# Mutating a minibinder against a Filimonas DUF3630 protein

An isoleucine sits beside a tyrosine on a loop of the DUF3630 domain-containing protein from Filimonas, offering a greasy foothold near a run of acidic residues. This surface was the target for a 91-residue helical minibinder.

Target sequence: MKTRYHSTSTPTSSFSIVEDAATLHEFYSITRQLGNDKKVRFTSKTDEADNIEWHFTYRRRHLTLQYNIYNGITLFTHSQKDHTTAEQLVSSLLPNKAV

Starting binder: LSPYAALFAAILLFGAPRSVIEEIVAAMLREYPDISAEELREFVMEQMKEAYQRIRREFPGDSPELRRRLEQFRENARSLHRVYKELLARQ

Co-folded model of the target and the binder:
């Protein structure tokens, strides 16, 4: 499932990868896939009660993959210039249904 | 882990003193000594998700009662999270 979603108040974008039914198992599956990608470098992790964020670079652009119990799994950009790079990554992550 | 699901749900919905949370988590770790940090995190977050969804079903809409229950839930979740992370670090 892929949805183009744009935050309205900042020059960042967010991409919902898995919504409401998302599990932490799915999140770890995606982070494992990212860890096997040579274009990805892990930088840091936020680990809170209801929220986990994996901060990384992809092709030298800073991105964040988030899981929380409220929203599921989301990928964020931190600059408008990173939007296309983030779209490319999202396309490669989805085990895809036919589109 | 099913016996501990009800205990974690009670902690999340109603709260508990830190010492009670510690006893429950320690007992679980003794019963499941091979549990990984990731497996435990997955279990705990699933319990949080279920408790959150139960609160939203019981208090539909946007109300002061829902906000109070969600604030309590977040406090309880933070307490549980802190305790199990501390106990895992001692393993």
């Amino acid at each position: 499932m892929k949805t183009r979603y744009h935050s309205t108040s900042t020059p960042t974008s967010s991409f919902s990868i898995v919504e409401d039914a998302a599990t932490l198992h799915e999140f770890y599956s995606i982070t494992r896939q990212l860890g096997n990608d040579k274009k990805v470098r892990f930088t840091s992790k936020t680990d809170e009660a209801d929220n986990i964020e994996w901060h990384f670079t992809y092709r030298r652009r800073h991105l964040t993959l988030q899981y929380n119990i409220y929203n599921g799994i989301t990928l964020f950009t931190h600059s408008q210039k990173d939007h296309t790079t983030a779209e490319q990554l999202v396309s490669s992550l989805l085990p895809n249904k036919a589109v | 882990l099913s016996p501990y699901a009800a205990l974690f749900a009670a902690i999340l919905l109603f709260g508990a003193p830190r010492s009670v949370i510690e006893e429950i988590v320690a007992a679980m770790l003794r019963e499941y000594p091979d549990i990984s940090a990731e497996e435990l995190r997955e279990f705990v977050m699933e319990q949080m998700k279920e408790a959150y969804q139960r609160i939203r079903r019981e208090f539909p809409g946007d109300s002061p009662e829902l906000r109070r229950r969600l604030e309590q839930f977040r406090e309880n979740a933070r307490s549980l999270h802190r305790v199990y992370k501390e106990l895992l670090a001692r393993q």

All structures and outcomes here were computed rather than measured, so every statement about binding is a prediction.

In the starting model, binder helix 3 laid E38, R41, E42, M45, M48, K49 and Y52 across the site, while helix 4 added F73, H81 and K85. Each mutant was made from the working design, meaning the best binder so far, and compared with it.

## A77W

My read on A77W was a probable loss in predicted affinity. The small alanine on helix 4 had only grazed target A49, whereas tryptophan pressed against A49 and D50. Elsewhere, binder M45 lost target I52, H81 lost target E48, and K85 lost its salt bridge to target D47. The bulky ring may have wedged the surfaces apart.

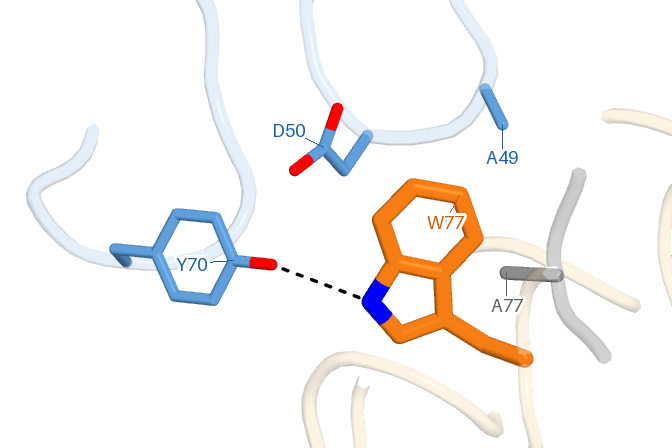
A77W near target A49, D50 and Y70, with the old side chain gray, the new one orange and target residues blue. Each close-up shows one of several predicted models, with close polar atoms joined by dashes; only those that persist from model to model count as bonds in the text.

## K49Q

Under K49Q, the modelled interaction was essentially unaffected. On helix 3, lysine had hydrogen-bonded to the target backbone at D20 and A22 and rested against I69. Glutamine exchanged the D20 bond for one to target Y67, apparently an even trade.

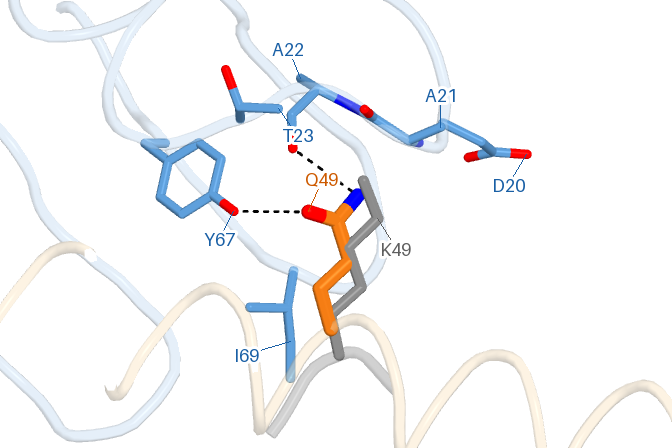
K49Q among target D20, A22, Y67 and I69.

## E38D+R78K

The predicted affinity for E38D+R78K was effectively unaltered. The shorter aspartate on helix 3 nearly let go of target Y28, while position 78 on helix 4 only brushed target A49 with either residue. Both mutations preserved charge.

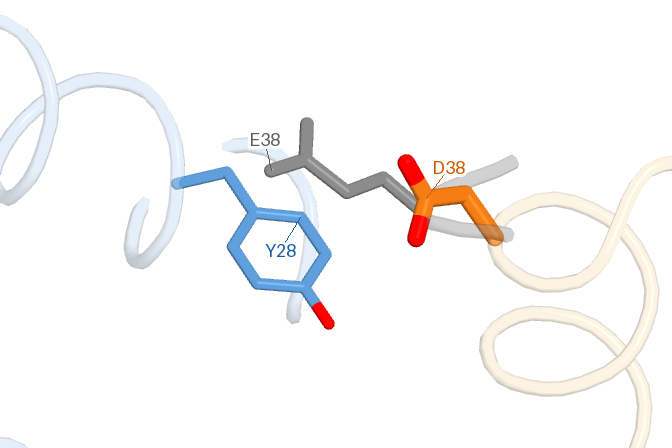
E38D beside target Y28.

## M48H

Computed binding after M48H was tentatively unchanged. Methionine on helix 3 had touched target A49 and I69, and histidine kept only A49. Binder Y52 picked up I69, which may have compensated.

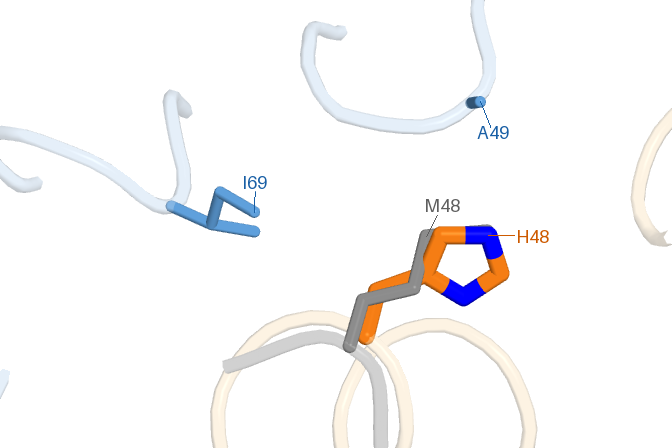
M48H with target A49 and I69.

## Y52L

The call for Y52L was that predicted binding stayed flat. Leucine on helix 3 kept tyrosine's contact with target Y70 and added I69, although binder E38 lost target Y28 and M45 lost target I52. An aromatic ring seemed optional here.

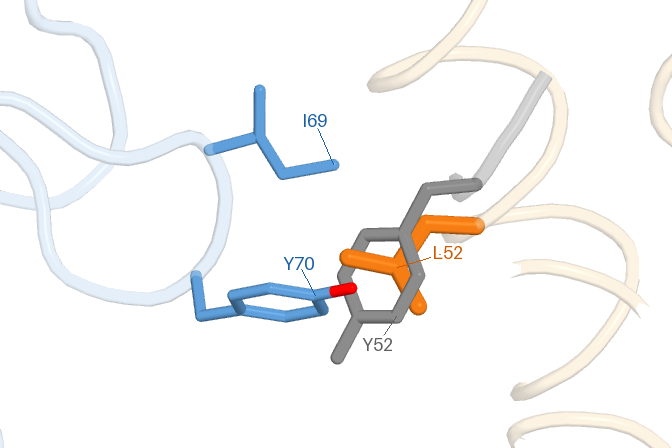
Y52L next to target I69 and Y70.

## K49H+Y52V

K49H+Y52V was a probable wash in the model. Histidine lay against target A21, giving up lysine's backbone bonds and I69 contact, while valine still reached target Y70. New contacts elsewhere, including a salt bridge from binder R74 to target D50, may have offset the losses.

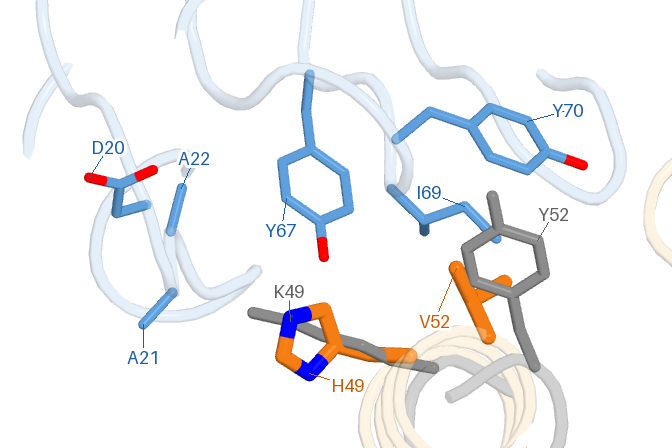
K49H+Y52V with target D20, A21, A22, I69 and Y70.

## E38W

I read E38W as probably making no real difference to predicted affinity. Glutamate had leaned on target Y28, but tryptophan found no lasting partner. As with aspartate, giving up that contact seemed to cost little, and the starting binder remained the working design.

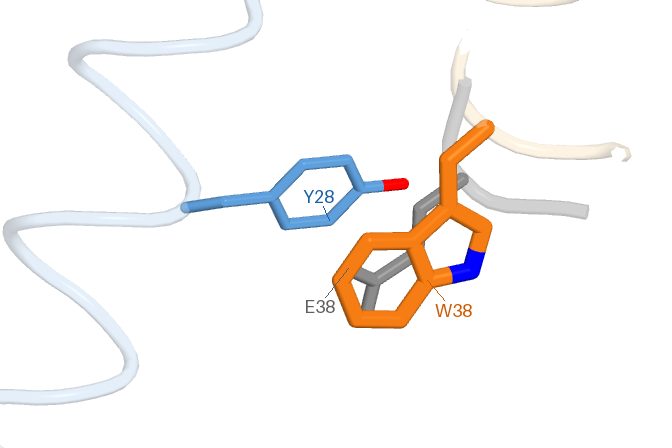
E38W and target Y28.

## K49Y

Under K49Y, interaction with the target was predicted to be favoured. Tyrosine gave up lysine's backbone hydrogen bonds and settled against target A21 and I69, while binder R74 gained a hydrogen bond to target Y70. The broad ring plausibly covered this nonpolar patch better than glutamine or histidine had. K49Y entered the working design.

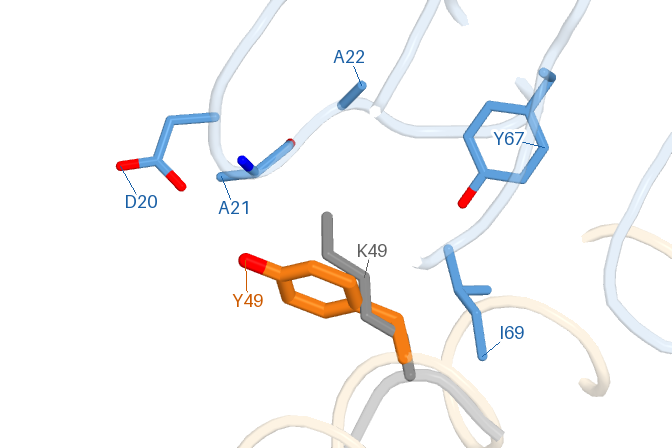
K49Y among target D20, A21, A22, Y67 and I69.

## M45L

Predicted affinity for M45L was compromised. In the working design, this helix 3 methionine nestled among target L24, A49, D50, I52, Y67 and I69. Leucine retained only L24 and Y67. Both side chains are hydrophobic, so methionine's reach and flexibility probably made the difference, and it was kept.

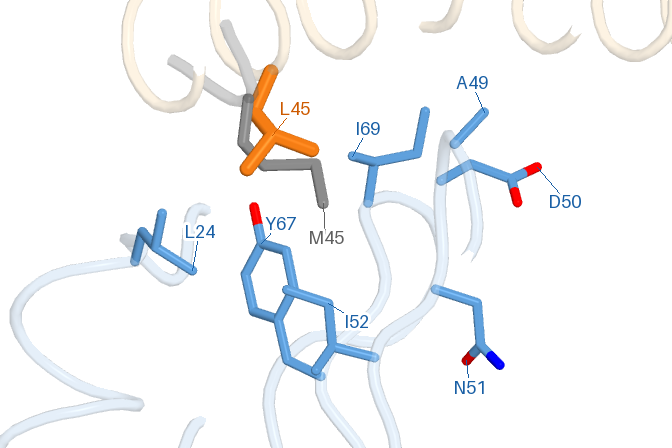
M45L with target L24, A49, D50, I52, Y67 and I69.

## Y49I+K85Y

Modelled binding after Y49I+K85Y was tentatively reduced. Isoleucine held target I69 but lost A21, and tyrosine on helix 4 replaced lysine's salt bridge to target D47 with no stable contact. Either mutation could have been responsible, and neither was retained.

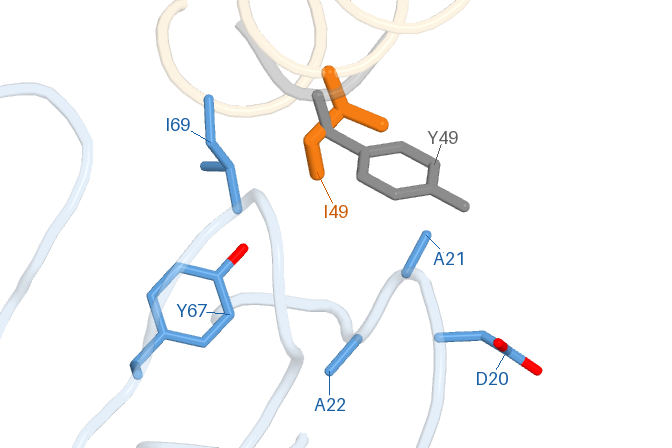
Y49I near target A21, Y67 and I69.

## M48I

The call for M48I was that predicted binding went up. Isoleucine touched target A49 and I69, just as methionine had. Elsewhere, hydrogen bonds appeared from binder E42 to target H25 and from binder H81 to target D47. The stiffer, branched side chain may have seated the helices better, though its own contacts did not explain the gain. M48I joined K49Y in the working design.

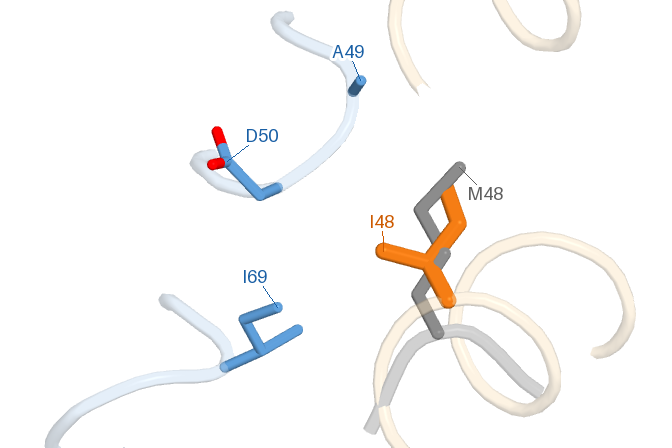
M48I beside target A49, D50 and I69.

## Y49R+Y52G

Y49R+Y52G was a probable impairment in the model, and a large one. Arginine traded tyrosine's contact with target I69 for a hydrogen bond to Y67. Binder Y52 had by now been covering target I69 and Y70, and glycine held neither. Uncovering this loop was a likely cause, and glycine also tends to destabilize helices, but the mutations' effects could not be separated.

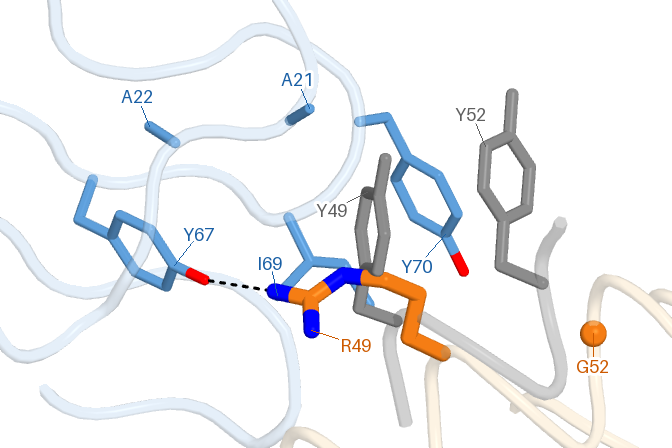
Y49R+Y52G with target Y67, I69 and Y70.

## E42K+F73Y

My read on E42K+F73Y was probably a large loss in predicted affinity. Glutamate on helix 3 had fitted against target L24, H25 and Y28, hydrogen-bonding to H25, whereas the oppositely charged lysine merely skimmed L24. On helix 4, tyrosine left phenylalanine's partner, target I69, to touch and hydrogen-bond with Y70. Either change could have contributed.

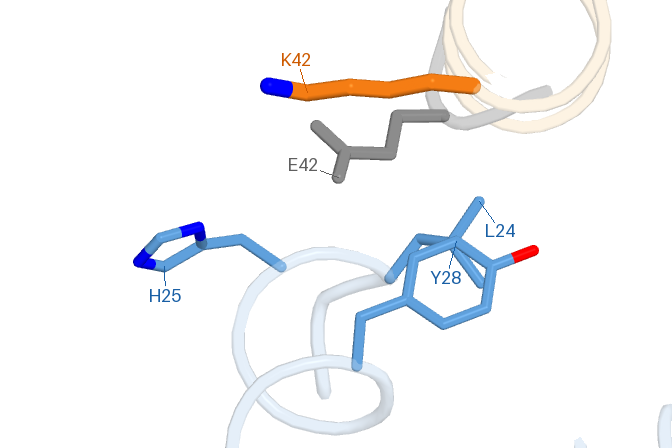
E42K facing target L24, H25 and Y28.

## R41M

Under R41M, the computed interaction was disfavoured. Arginine on helix 3 had rested against target L24 and I52, formed a salt bridge with D47 and hydrogen-bonded to the E48 backbone. Methionine touched D47 and I52, but its neutral side chain presumably could not replace the polar interactions.

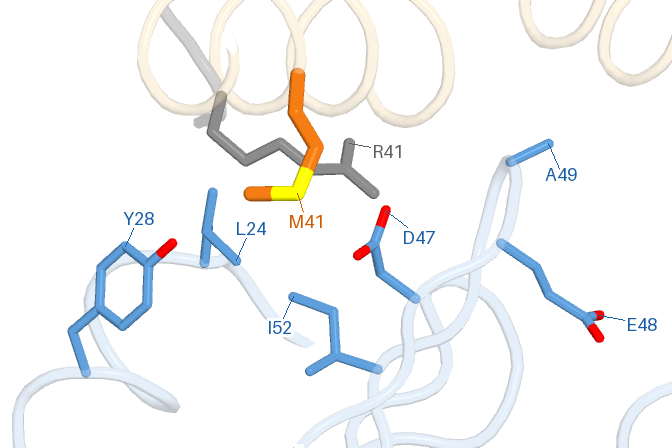
R41M among target L24, D47, E48 and I52.

## R41G

Predicted affinity for R41G was severely compromised. Glycine left only a glancing contact with target L24. The steeper fall than with methionine suggested that arginine's bulk mattered alongside its charge, although a loosened helix may also have played a part.

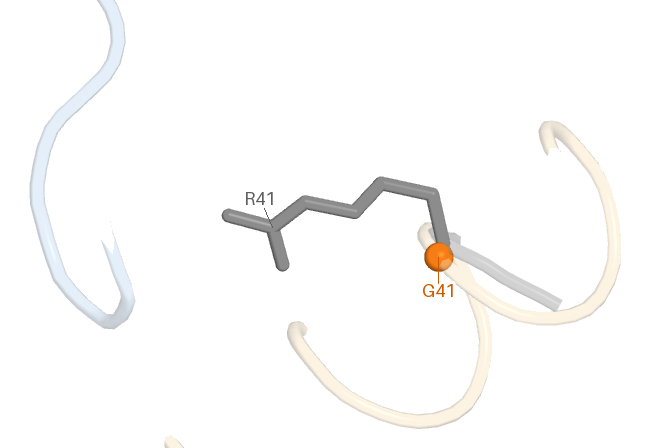
R41G, with the old binder laid onto the new pose.

## I35T+R78V

Modelled binding after I35T+R78V was tentatively improved. Binder position 35, in a loop, had no persistent target contact before or after, and position 78 still only grazed target A49. The contacts did not explain the gain, and neither mutation was tested alone. Both entered the working design.

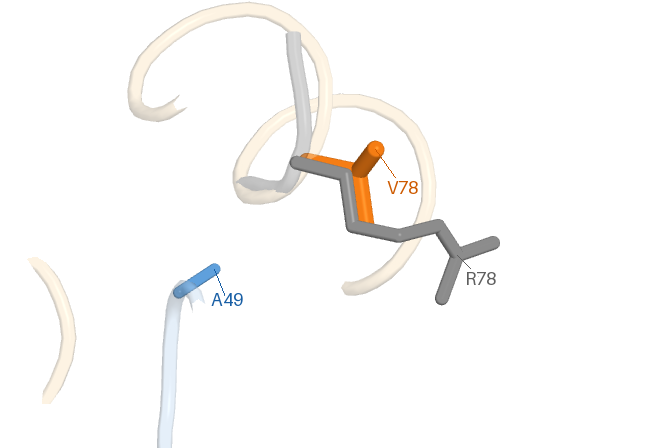
R78V near target A49.

## R41H+K85R

The call for R41H+K85R was that predicted binding went sharply down. Histidine hydrogen-bonded to target Y28 and D47, but lost arginine's salt bridge, its E48 backbone bond and its contacts with L24 and I52. Binder R85 kept lysine's bridge to target D47 and added a backbone bond. Position 41 was therefore the likelier cause, though the pairing left this unproven.

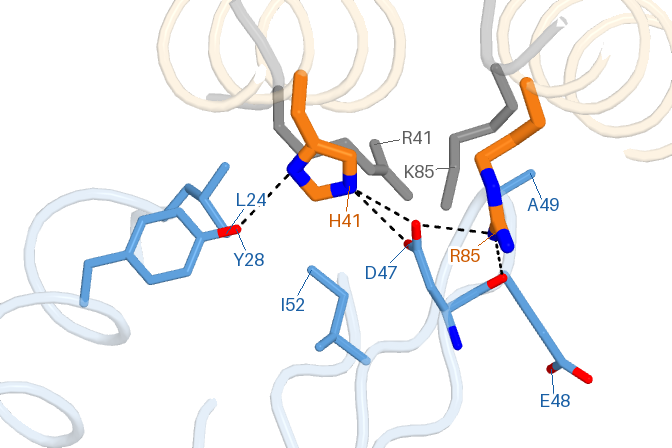
R41H+K85R with target L24, Y28, D47, E48 and I52.

## R41A+M45Q

R41A+M45Q was predicted to be a probable, severe impairment. Alanine kept none of arginine's contacts. Glutamine hydrogen-bonded to the target E48 backbone but retained only I52 from methionine's pocket. The result agreed with the earlier losses at each position, without revealing each mutation's share.

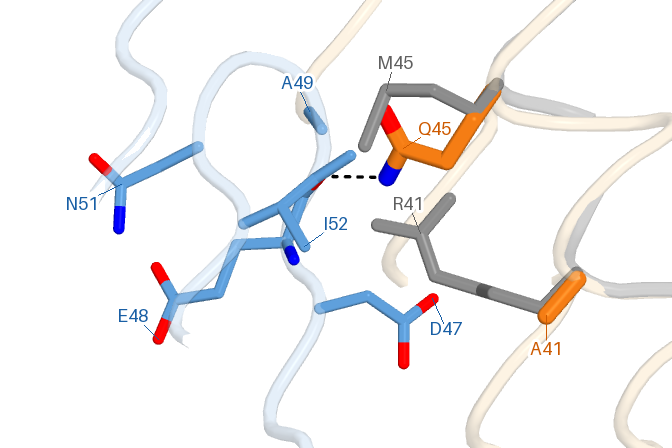
R41A+M45Q near target D47, E48, A49 and I52, with the old binder laid onto the new pose.

## The final design: I35T+M48I+K49Y+R78V

The best design overall carried I35T+M48I+K49Y+R78V. It was predicted to bind far better than the starting binder, and its interface was modelled with confidence.

Final sequence: LSPYAALFAAILLFGAPRSVIEEIVAAMLREYPDTSAEELREFVMEQIYEAYQRIRREFPGDSPELRRRLEQFRENAVSLHRVYKELLARQ

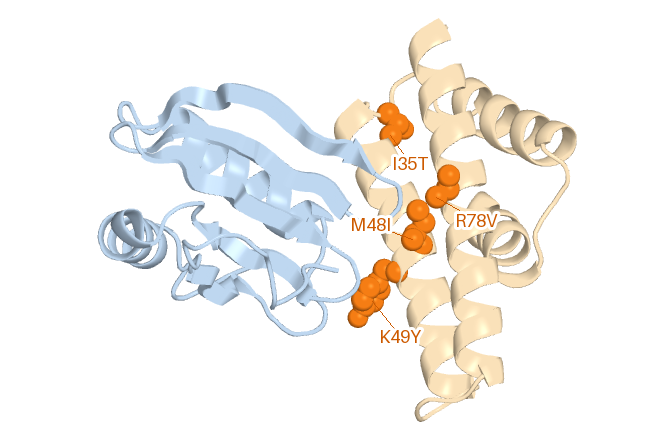
The final complex, with the target pale blue, the binder pale orange and side chains that differ from the start as orange spheres.

## What this target wants from a binder

The predictions favoured an interface built on binder helix 3. Position 41 did best as arginine, combining nonpolar contact with a salt bridge to target D47, and every mutant that replaced it fared worse. Position 45 did best as methionine, reaching among target L24, I52, Y67 and I69. Around target I69, the models preferred a branched isoleucine at binder position 48 and an aromatic tyrosine at 49.

Binder E42 against target H25, F73 against target I69, and K85 against target D47 looked worth preserving, although they were changed only in paired mutants. Position 52 accepted tyrosine, leucine or, in a pair, valine, and position 38 was tolerant. T35 and V78 helped together for no evident reason.

The predictions argued against removing the long, charged side chain at 41, shortening the reach of 45, or crowding 77 with tryptophan. Less directly, they also warned against glycine at 52 and charge reversal at 42.